# Tuning a minibinder against a Maritalea head-tail connector protein

The starting design was a 64-residue minibinder with two helices and two strands, set against a head-tail connector protein from Maritalea. All structures and effects described here came from a prediction model rather than from measurement, and may not reflect real binding.

Target sequence, possibly one domain of the protein: MTSFLLTGPALEPISLDDAKTFLRVSDVVDDQLISTLIAAARVHVETLTRRAMITQIWRKVLDSWPLNNQVELPLGPFQNLVAVRVFDGDGNPTLLPLTQFVGEDQTAPARIILPRTINGQPNLRVNAAIEIDYQVGFGTGPDDVPEDLKQSLLTLIGHWYQHREAVVMAGSGAIVPLGFDQLIAPYKVMNL

Starting design: MSFAEELLKELRKRFGNGVGIVYNPDSDEDADDFQVYIPDLTEEEKEEFMEIYRKVKEEYLKRR

Computed backbone of the complex, before any changes:
């Protein structure tokens, strides 16, 4: 079961100016580097906490409805469903009414409670038969993000900025800083 | 290769190296429980993404 980022956050939880103030940097020479570190810190903390900082939209893909009528969401805090779509054996989509689903974010992870009648739908295709689009985050701006999480972002940005020569690696994409995969590798496999 | 690795390879061919995959830290028994980070896509590109996802998954399952 796989989740996809559909719409990234409209802004970062830490502004460039606030990061520069924390780092005690006054010129513009490293602005692009610091902006990249802000984005990397956000993704890193979001992964560790399972909390989206700023409002963003994700898609979860299922092959079938879970037997316990609950869908776990990899990220919270849950805000609302955007769409629930099912595909029949011919690949024809049906958009399901959202009012039949209940979002629950009092637990980690957040969950969607399915109606008991959910299996009354037409036969679903074998793979990727269900798309659940959902909105998560603390809110639309930095003031909505808990202060301790923003401080953790600043601490991480400061650590990486001070060690920036060790971060320079080939192969990183536009939204992932150079060496991002190496920076997060120790945290990706906490299971045996 | 795992499903996640095969999917990442195909997605990067189409959408470039900005595509990343992150495993859920609490999901230790399901190698298919991961998150995909990609640039903001148009609606047409989201459909193309889903077709790549389905195609890779179908091919992966045939080899199991």
């Amino acid at each position: 079961m796989t989740s996809f980022l559909l719409t990234g956050p409209a802004l970062e939880p830490i502004s460039l100016d606030d990061a520069k103030t924390f780092l005690r940097v006054s010129d513009v020479v490293d602005d692009q580097l610091i902006s990249t570190l802000i984005a990397a810190a956000r993704v890193h903390v979001e992964t560790l906490t399972r909390r989206a900082m700023i409002t963003q939209i994700w898609r979860k893909v299922l092959d079938s409805w879970p037997l316990n009528n609950q869908v776990e969401l990899p990220l919270g805090p849950f805000q609302n469903l955007v769409a629930v779509r099912v595909f029949d054996g011919d690949g024809n989509p049906t958009l399901l009414p959202l009012t039949q689903f209940v979002g629950e974010d009092q637990t980690a992870p957040a969950r969607i409670i399915l109606p008991r009648t959910i299996n009354g739908q037409p036969n679903l295709r074998v793979n990727a038969a269900i798309e659940i689009d959902y909105q998560v985050g603390f809110g639309t701006g930095p003031d909505d993000v808990p202060e301790d999480l923003k401080q953790s972002l600043l601490t991480l940005i400061g650590h990486w900025y001070q060690h920036r020569e060790a971060v320079v690696m080939a192969g990183s994409g536009a939204i992932v800083p150079l060496g991002f995969d190496q920076l997060i590798a120790p945290y990706k496999v906490m299971n045996l | 290769m795992s499903f996640a690795e095969e999917l990442l390879k195909e997605l990067r061919k189409r959408f470039g190296n900005g595509v990343g995959i992150v495993y859920n830290p609490d999901s230790d028994e399901d190698a298919d429980d991961f998150q995909v980070y990609i640039p903001d896509l148009t609606e047409e590109e989201k459909e193309e993404f889903m077709e790549i996802y389905r195609k890779v998954k179908e091919e992966y399952l045939k080899r199991r």

The binder's second strand paired with the target's N-terminal strand, with backbone hydrogen bonds from binder D32, F34 and V36 to target M1, S3 and L5. Binder Q35 and Y37 lay against the target's W58. From the second helix, F49, M50 and Y53 covered the target's F4, and K57 formed a salt bridge with the target's D63.

Each candidate was made from, and compared with, the best design so far, called the parent.

## 1. D26G

The binder's D26, in a loop, formed a salt bridge with the target's R50. Its swap to glycine was predicted to help binding, and the candidate became the parent.

G26 made no lasting contact, and binder D32 now sat near the target's like-charged D63. Neither change explains the gain, though glycine may have let the loop bend more comfortably.

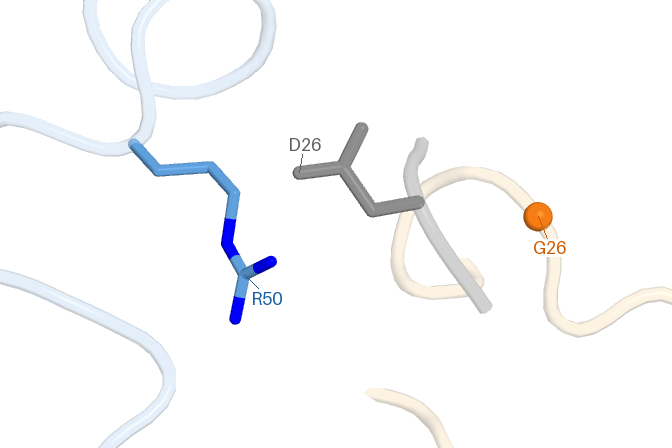
D26G near the target's R50, with the old side chain in gray, the new one in orange and target residues in blue. In every panel, a dashed line is a polar contact in that particular model; the discussion ignores those that don't recur across predictions.

## 2. I38N

The binder's I38, just past the second strand, only grazed the target's F4 and L5. In short, I38N likely weakened binding in the model, and the parent was kept.

N38 hydrogen-bonded to the backbone of the target's L5, and binder P25 met the target's T47, but binder M50 left the target's E131. The new bond may not have repaid the loss of a hydrophobic side chain in this setting.

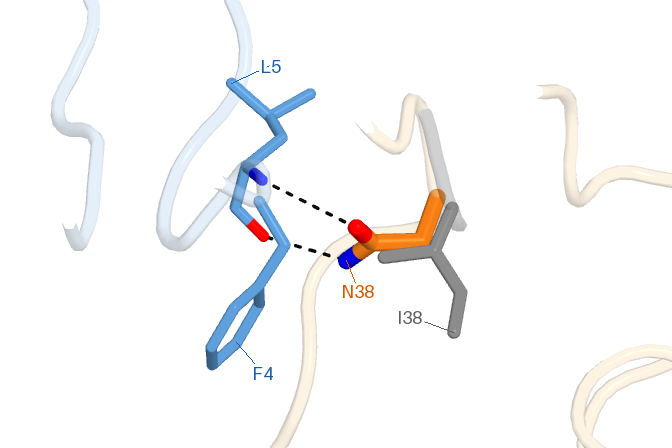
I38N beside the target's F4 and L5.

## 3. Y23F and D32R

The binder's Y23, in the first strand, had no stable target contact, while its D32 hydrogen-bonded to the target's M1 and T2. Per the model, the pair probably lowered affinity greatly, and it was discarded.

The binder shifted on the target. F23 made a backbone hydrogen bond to the target's R50, while R32 kept only the backbone pairing with M1. A loosened end of the paired strand could be responsible, but neither swap was tested alone.

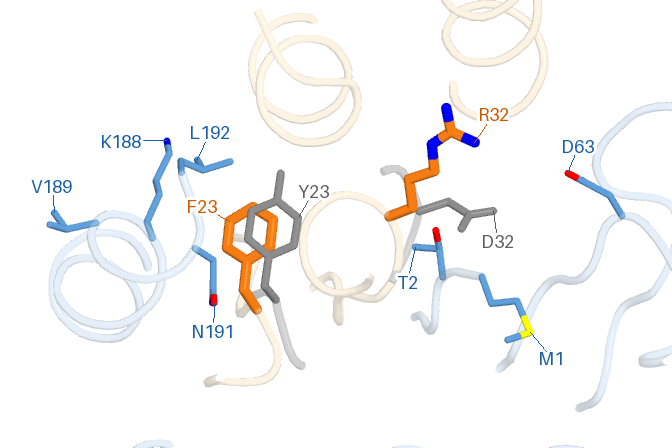
D32R and Y23F, with target residues including M1, T2, D63 and N191.

## 4. G20K

The binder's G20, in the first strand, made no persistent contact with the target. Lysine here left predicted binding about the same, so the parent stayed.

K20 found no partner either, which fits the neutral result. Binder D32 lost a backbone bond to the target's T2 at no evident cost.

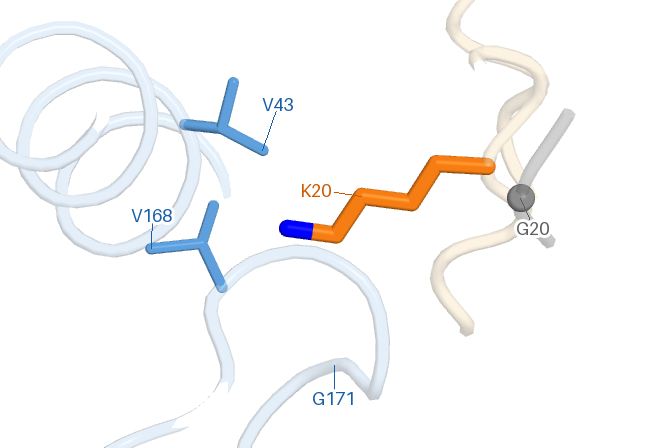
G20K with the target's V43, V168 and G171.

## 5. I38N, T42S and F49M

In the parent, I38 brushed the target's F4 and L5, loop residue T42 had no regular partner, and F49 rested on F4. The computed verdict was better binding, and all three swaps were carried forward.

N38 again bonded to the target's L5 backbone, S42 stayed clear, and M49 still covered F4. Binder Y53 regained contact with F4, and M50 reached the target's R59. Flexible methionine may have let the helix settle more closely. Since I38N alone had fared worse, the gain presumably needed one or both of its companions.

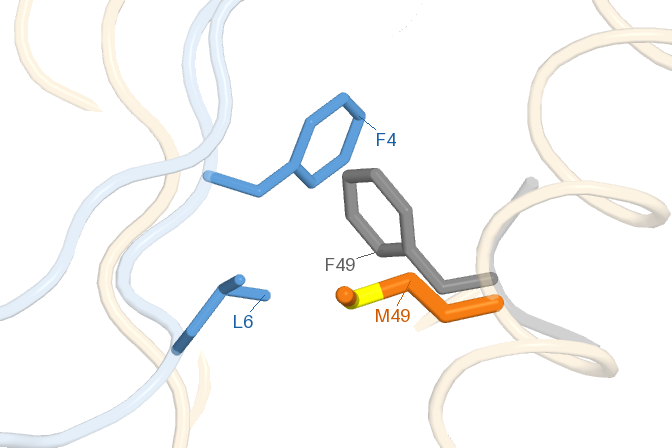
F49M with the target's F4 and L6.

## 6. Q35M, N38W and L61H

The binder's Q35 lay on the target's W58 and P74, N38 bonded to the L5 backbone, and L61, in the second helix, skimmed the target's N127. According to the model, these swaps probably reduced affinity, and they were dropped.

M35 added contact with the target's S3 and L75, W38 kept the L5 bond and reached F4, and H61 held no contact. The wider packing does not account for the decline.

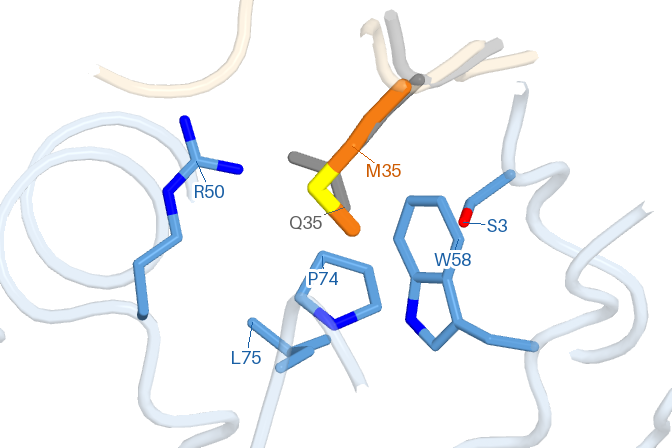
Q35M among the target's S3, R50, W58, P74 and L75.

## 7. L7D

The binder's L7, in the first helix, leaned on the target's F4. Aspartate here was predicted to hurt binding severely, and the parent was retained.

The model could no longer place the binder reliably. A carboxylate is costly to bury against an aromatic ring, and it may also have disturbed the binder's own core.

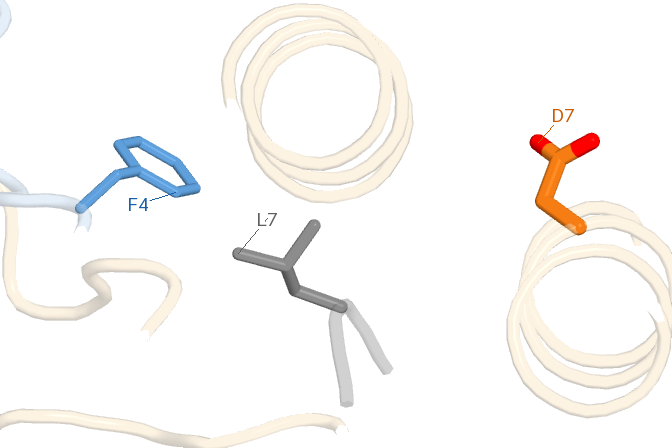
L7D near the target's F4, with the variant laid onto the parent's pose.

## 8. Q35I, V36I and D40N

The binder's Q35 touched the target's W58 and P74, V36 paired with S3 and L5 while contacting F4, and loop residue D40 bonded to the G8 backbone. The outlook was for much weaker modelled binding, so the candidate was set aside.

I36 preserved valine's contacts, but I35 lost P74, N40 lost G8, and binder D32 came unpaired from the target's M1. The pairing seems to have frayed at both ends, though no single swap can be blamed.

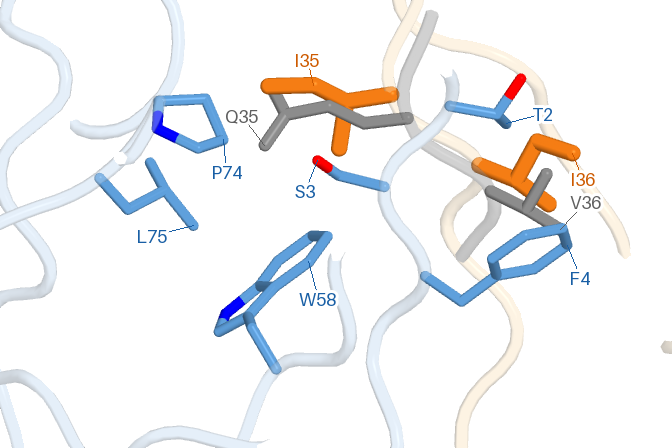
V36I and Q35I, with target residues including S3, F4, W58 and P74.

## 9. Y37L

The binder's Y37, in the second strand, sat against the target's W58. By the model's estimate, leucine probably cut affinity sharply, and it was not kept.

No dependable binding arrangement emerged. Leucine is hydrophobic too, so the site probably favored the reach or broad aromatic face of tyrosine.

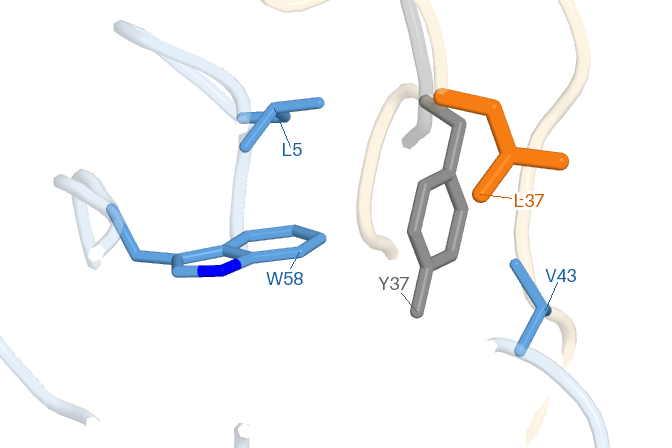
Y37L near the target's L5, V43 and W58, with the variant laid onto the parent's pose.

## 10. R14K and D32N

The binder's R14, in the first helix, had no settled target contact. Its D32 bonded to the target's M1 and T2 and lay near D63. These swaps made little difference to predicted binding, and the parent stood.

K14 stayed unengaged. N32 kept the M1 pairing but lost both the T2 bond and the like-charge encounter, changes that may have offset each other. Binder P25 traded packing against the target's R50 for a backbone hydrogen bond.

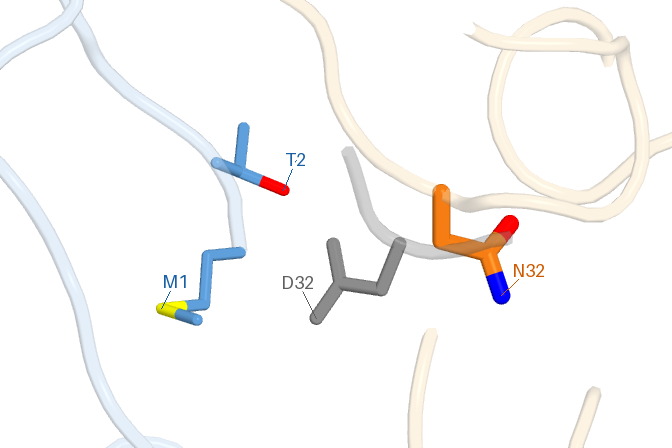
D32N beside the target's M1 and T2.

## 11. D33W and K46Q

The binder's D33, in the second strand, lightly touched the target's M1 and T2, while K46, in the second helix, lay on the target's L6. In brief, far poorer binding was expected, and both swaps were dropped.

The model found no convincing placement. Tryptophan may have crowded the strand pairing, or glutamine may have covered L6 less well than lysine's long chain.

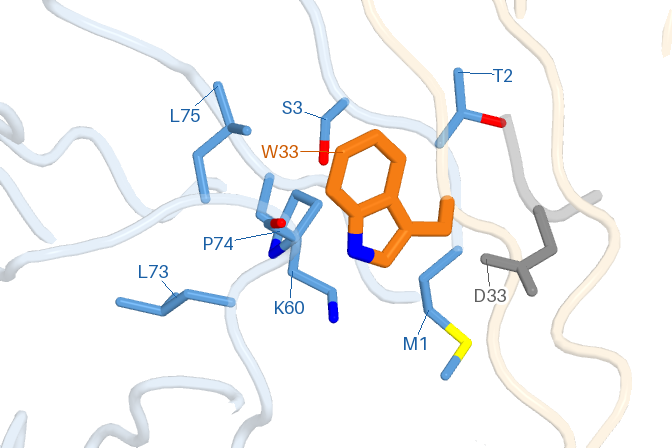
D33W near target residues including M1, T2, K60 and P74, with the variant laid onto the parent's pose.

## 12. N17D and F34Q

The binder's N17, in a loop, had no consistent partner. Its F34 rested on the target's T2 and paired with S3. The model suggested that these swaps probably raised affinity, and the candidate became the parent.

D17 remained unengaged. Q34 kept phenylalanine's contacts and added hydrogen bonds to the target's T2 and M1 backbone. Nearby, binder N24 met the target's P74, and binder S27 bonded to the target's E72. An amide plausibly suited the polar threonine better than a ring did, although N17D may have contributed.

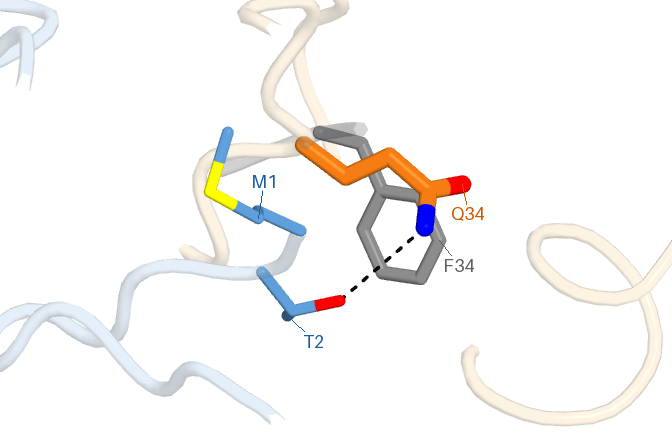
F34Q beside the target's M1 and T2.

## 13. P25G, Q35E and K46G

The binder's P25 made a backbone hydrogen bond to the target's R50, Q35 lay on W58 and P74, and K46 both covered L6 and bonded to its backbone. The swaps were predicted to damage binding badly and were not adopted.

The binder moved. E35 kept its packing and gained a salt bridge with R50, but neither glycine held a contact, and the links from binder N24 and S27 disappeared. Glycine may have loosened both loop and helix by more than a salt bridge could repay.

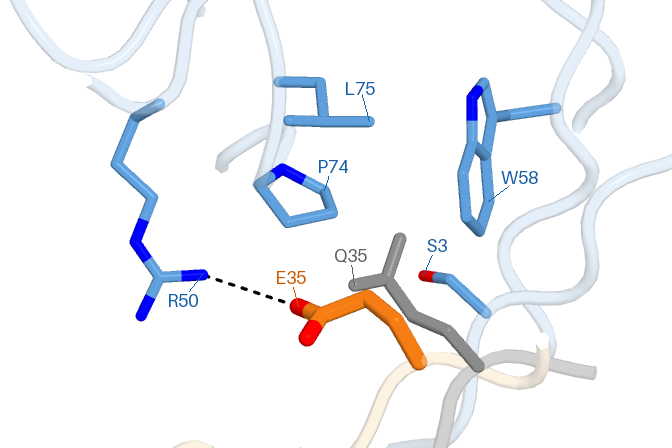
Q35E among the target's S3, R50, W58, P74 and L75.

## 14. D32W and D33E

The binder's D32 paired with the target's M1. Its D33 now touched the target's M1, T2 and P74, hydrogen-bonded to T2 and S3, and formed a salt bridge with K60. The computed result was much worse binding, leaving the parent in place.

The binder sat differently, with W32 on the target's L75 and E33 disengaged. Glutamate preserved the charge, so its extra length, the neighboring tryptophan's bulk, or both probably broke the network.

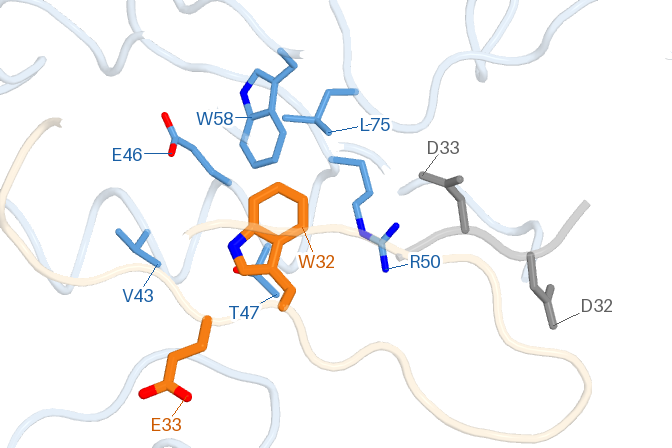
D33E and D32W, with target residues including R50, W58 and L75, and the old binder laid onto the new pose.

## 15. D33N, R54E and K57H

The binder's D33 held the network just described. In the second helix, R54 lay on the target's A128 and like-charged R125, while K57 bridged to the target's D63 and touched N127. In the model, these swaps probably lowered affinity steeply, and they were discarded.

The binder's position became uncertain. Losing the charges that paired with K60 and D63 may have outweighed any attraction between E54 and R125.

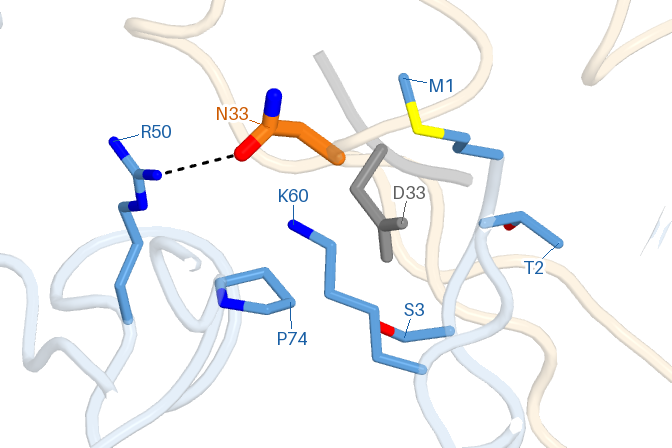
D33N with target residues including T2, S3, K60 and P74.

## 16. M50L, R54D and K57R

The binder's M50 contacted the target's F4, R59 and V61, R54 lay on R125 and A128, and K57 paired with D63. This set was predicted to impair binding heavily, so the parent remained.

No trustworthy complex resulted. Branched leucine may have fitted poorly, or short aspartate may have sacrificed arginine's packing. Both acidic swaps at position 54 fared badly, but each came with other changes.

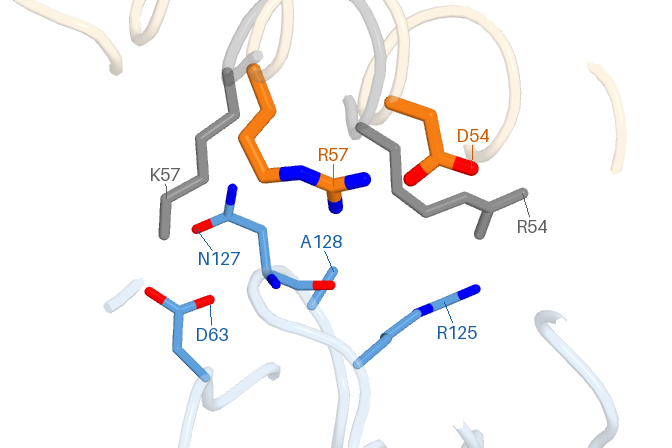
K57R and R54D near the target's D63, R125, N127 and A128, with the variant laid onto the parent's pose.

## 17. M49D

The binder's M49 lay against the target's F4. Put briefly, aspartate gave far weaker expected binding and was not retained.

The model could not settle on an arrangement. Phenylalanine and methionine had both been accommodated here, which suggests that the position needed a nonpolar side chain.

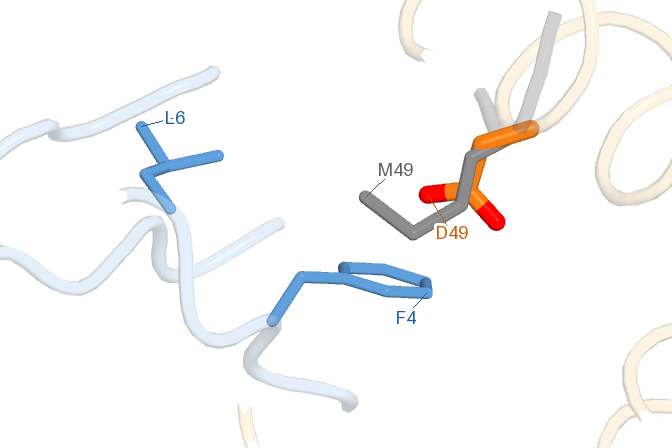
M49D near the target's F4 and L6, with the variant laid onto the parent's pose.

## 18. F3P, N24Q and Q34L

The binder's F3, in the first helix, grazed the target's T2. Its N24 lay on the target's R50 and P74, and Q34 bonded to M1, T2 and S3. Per the model, the swaps probably reduced affinity, and the parent was kept.

P3 held no contact, and Q24 gained a hydrogen bond to R50 but left P74. L34 kept the backbone pairing but lost the T2 hydrogen bond, while binder D33 lost its salt bridge to the target's K60. The result fits a preference for a polar residue at 34, without isolating it.

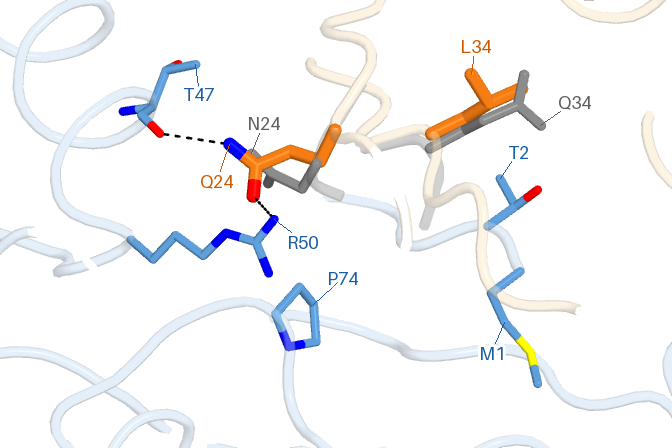
Q34L and N24Q with the target's M1, T2, T47, R50 and P74.

## What the target wants from a binder

The best design was candidate 12, carrying N17D, D26G, F34Q, I38N, T42S and F49M. Its interface was modelled with confidence, and its predicted binding was far better than that of the start.

Final design: MSFAEELLKELRKRFGDGVGIVYNPGSDEDADDQQVYNPDLSEEEKEEMMEIYRKVKEEYLKRR

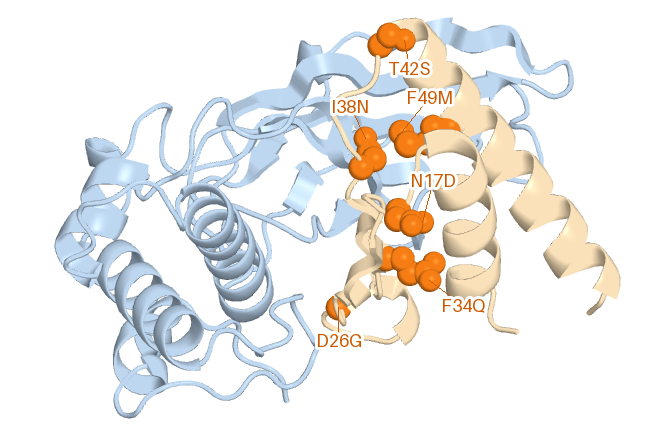
The final complex, with the target in pale blue, the binder in pale orange and side chains that differ from the start as orange spheres.

The predictions favored a binder that paired residues 32 to 36 with the target's N-terminal strand and surrounded the target's F4 with hydrophobic side chains, including binder L7, V36, M49, M50 and Y53. Single swaps gave the clearest evidence: avoid aspartate at 7 and 49, keep tyrosine rather than leucine at 37 against the target's W58, and prefer glycine to aspartate at 26.

More tentatively, from grouped swaps, the predictions favored a short, acidic D33 by the target's S3 and K60, a polar Q34 by T2, and Q35 over W58 and P74. In the second helix they favored the long side chains of K46 on the target's L6, R54 on R125 and A128, and K57 opposite D63. Bulky replacements at 32 and 33, and glycine at 25 and 46, appeared only in much poorer candidates. An added hydrogen bond or salt bridge was no guarantee of better predicted binding, especially when existing contacts were lost in exchange.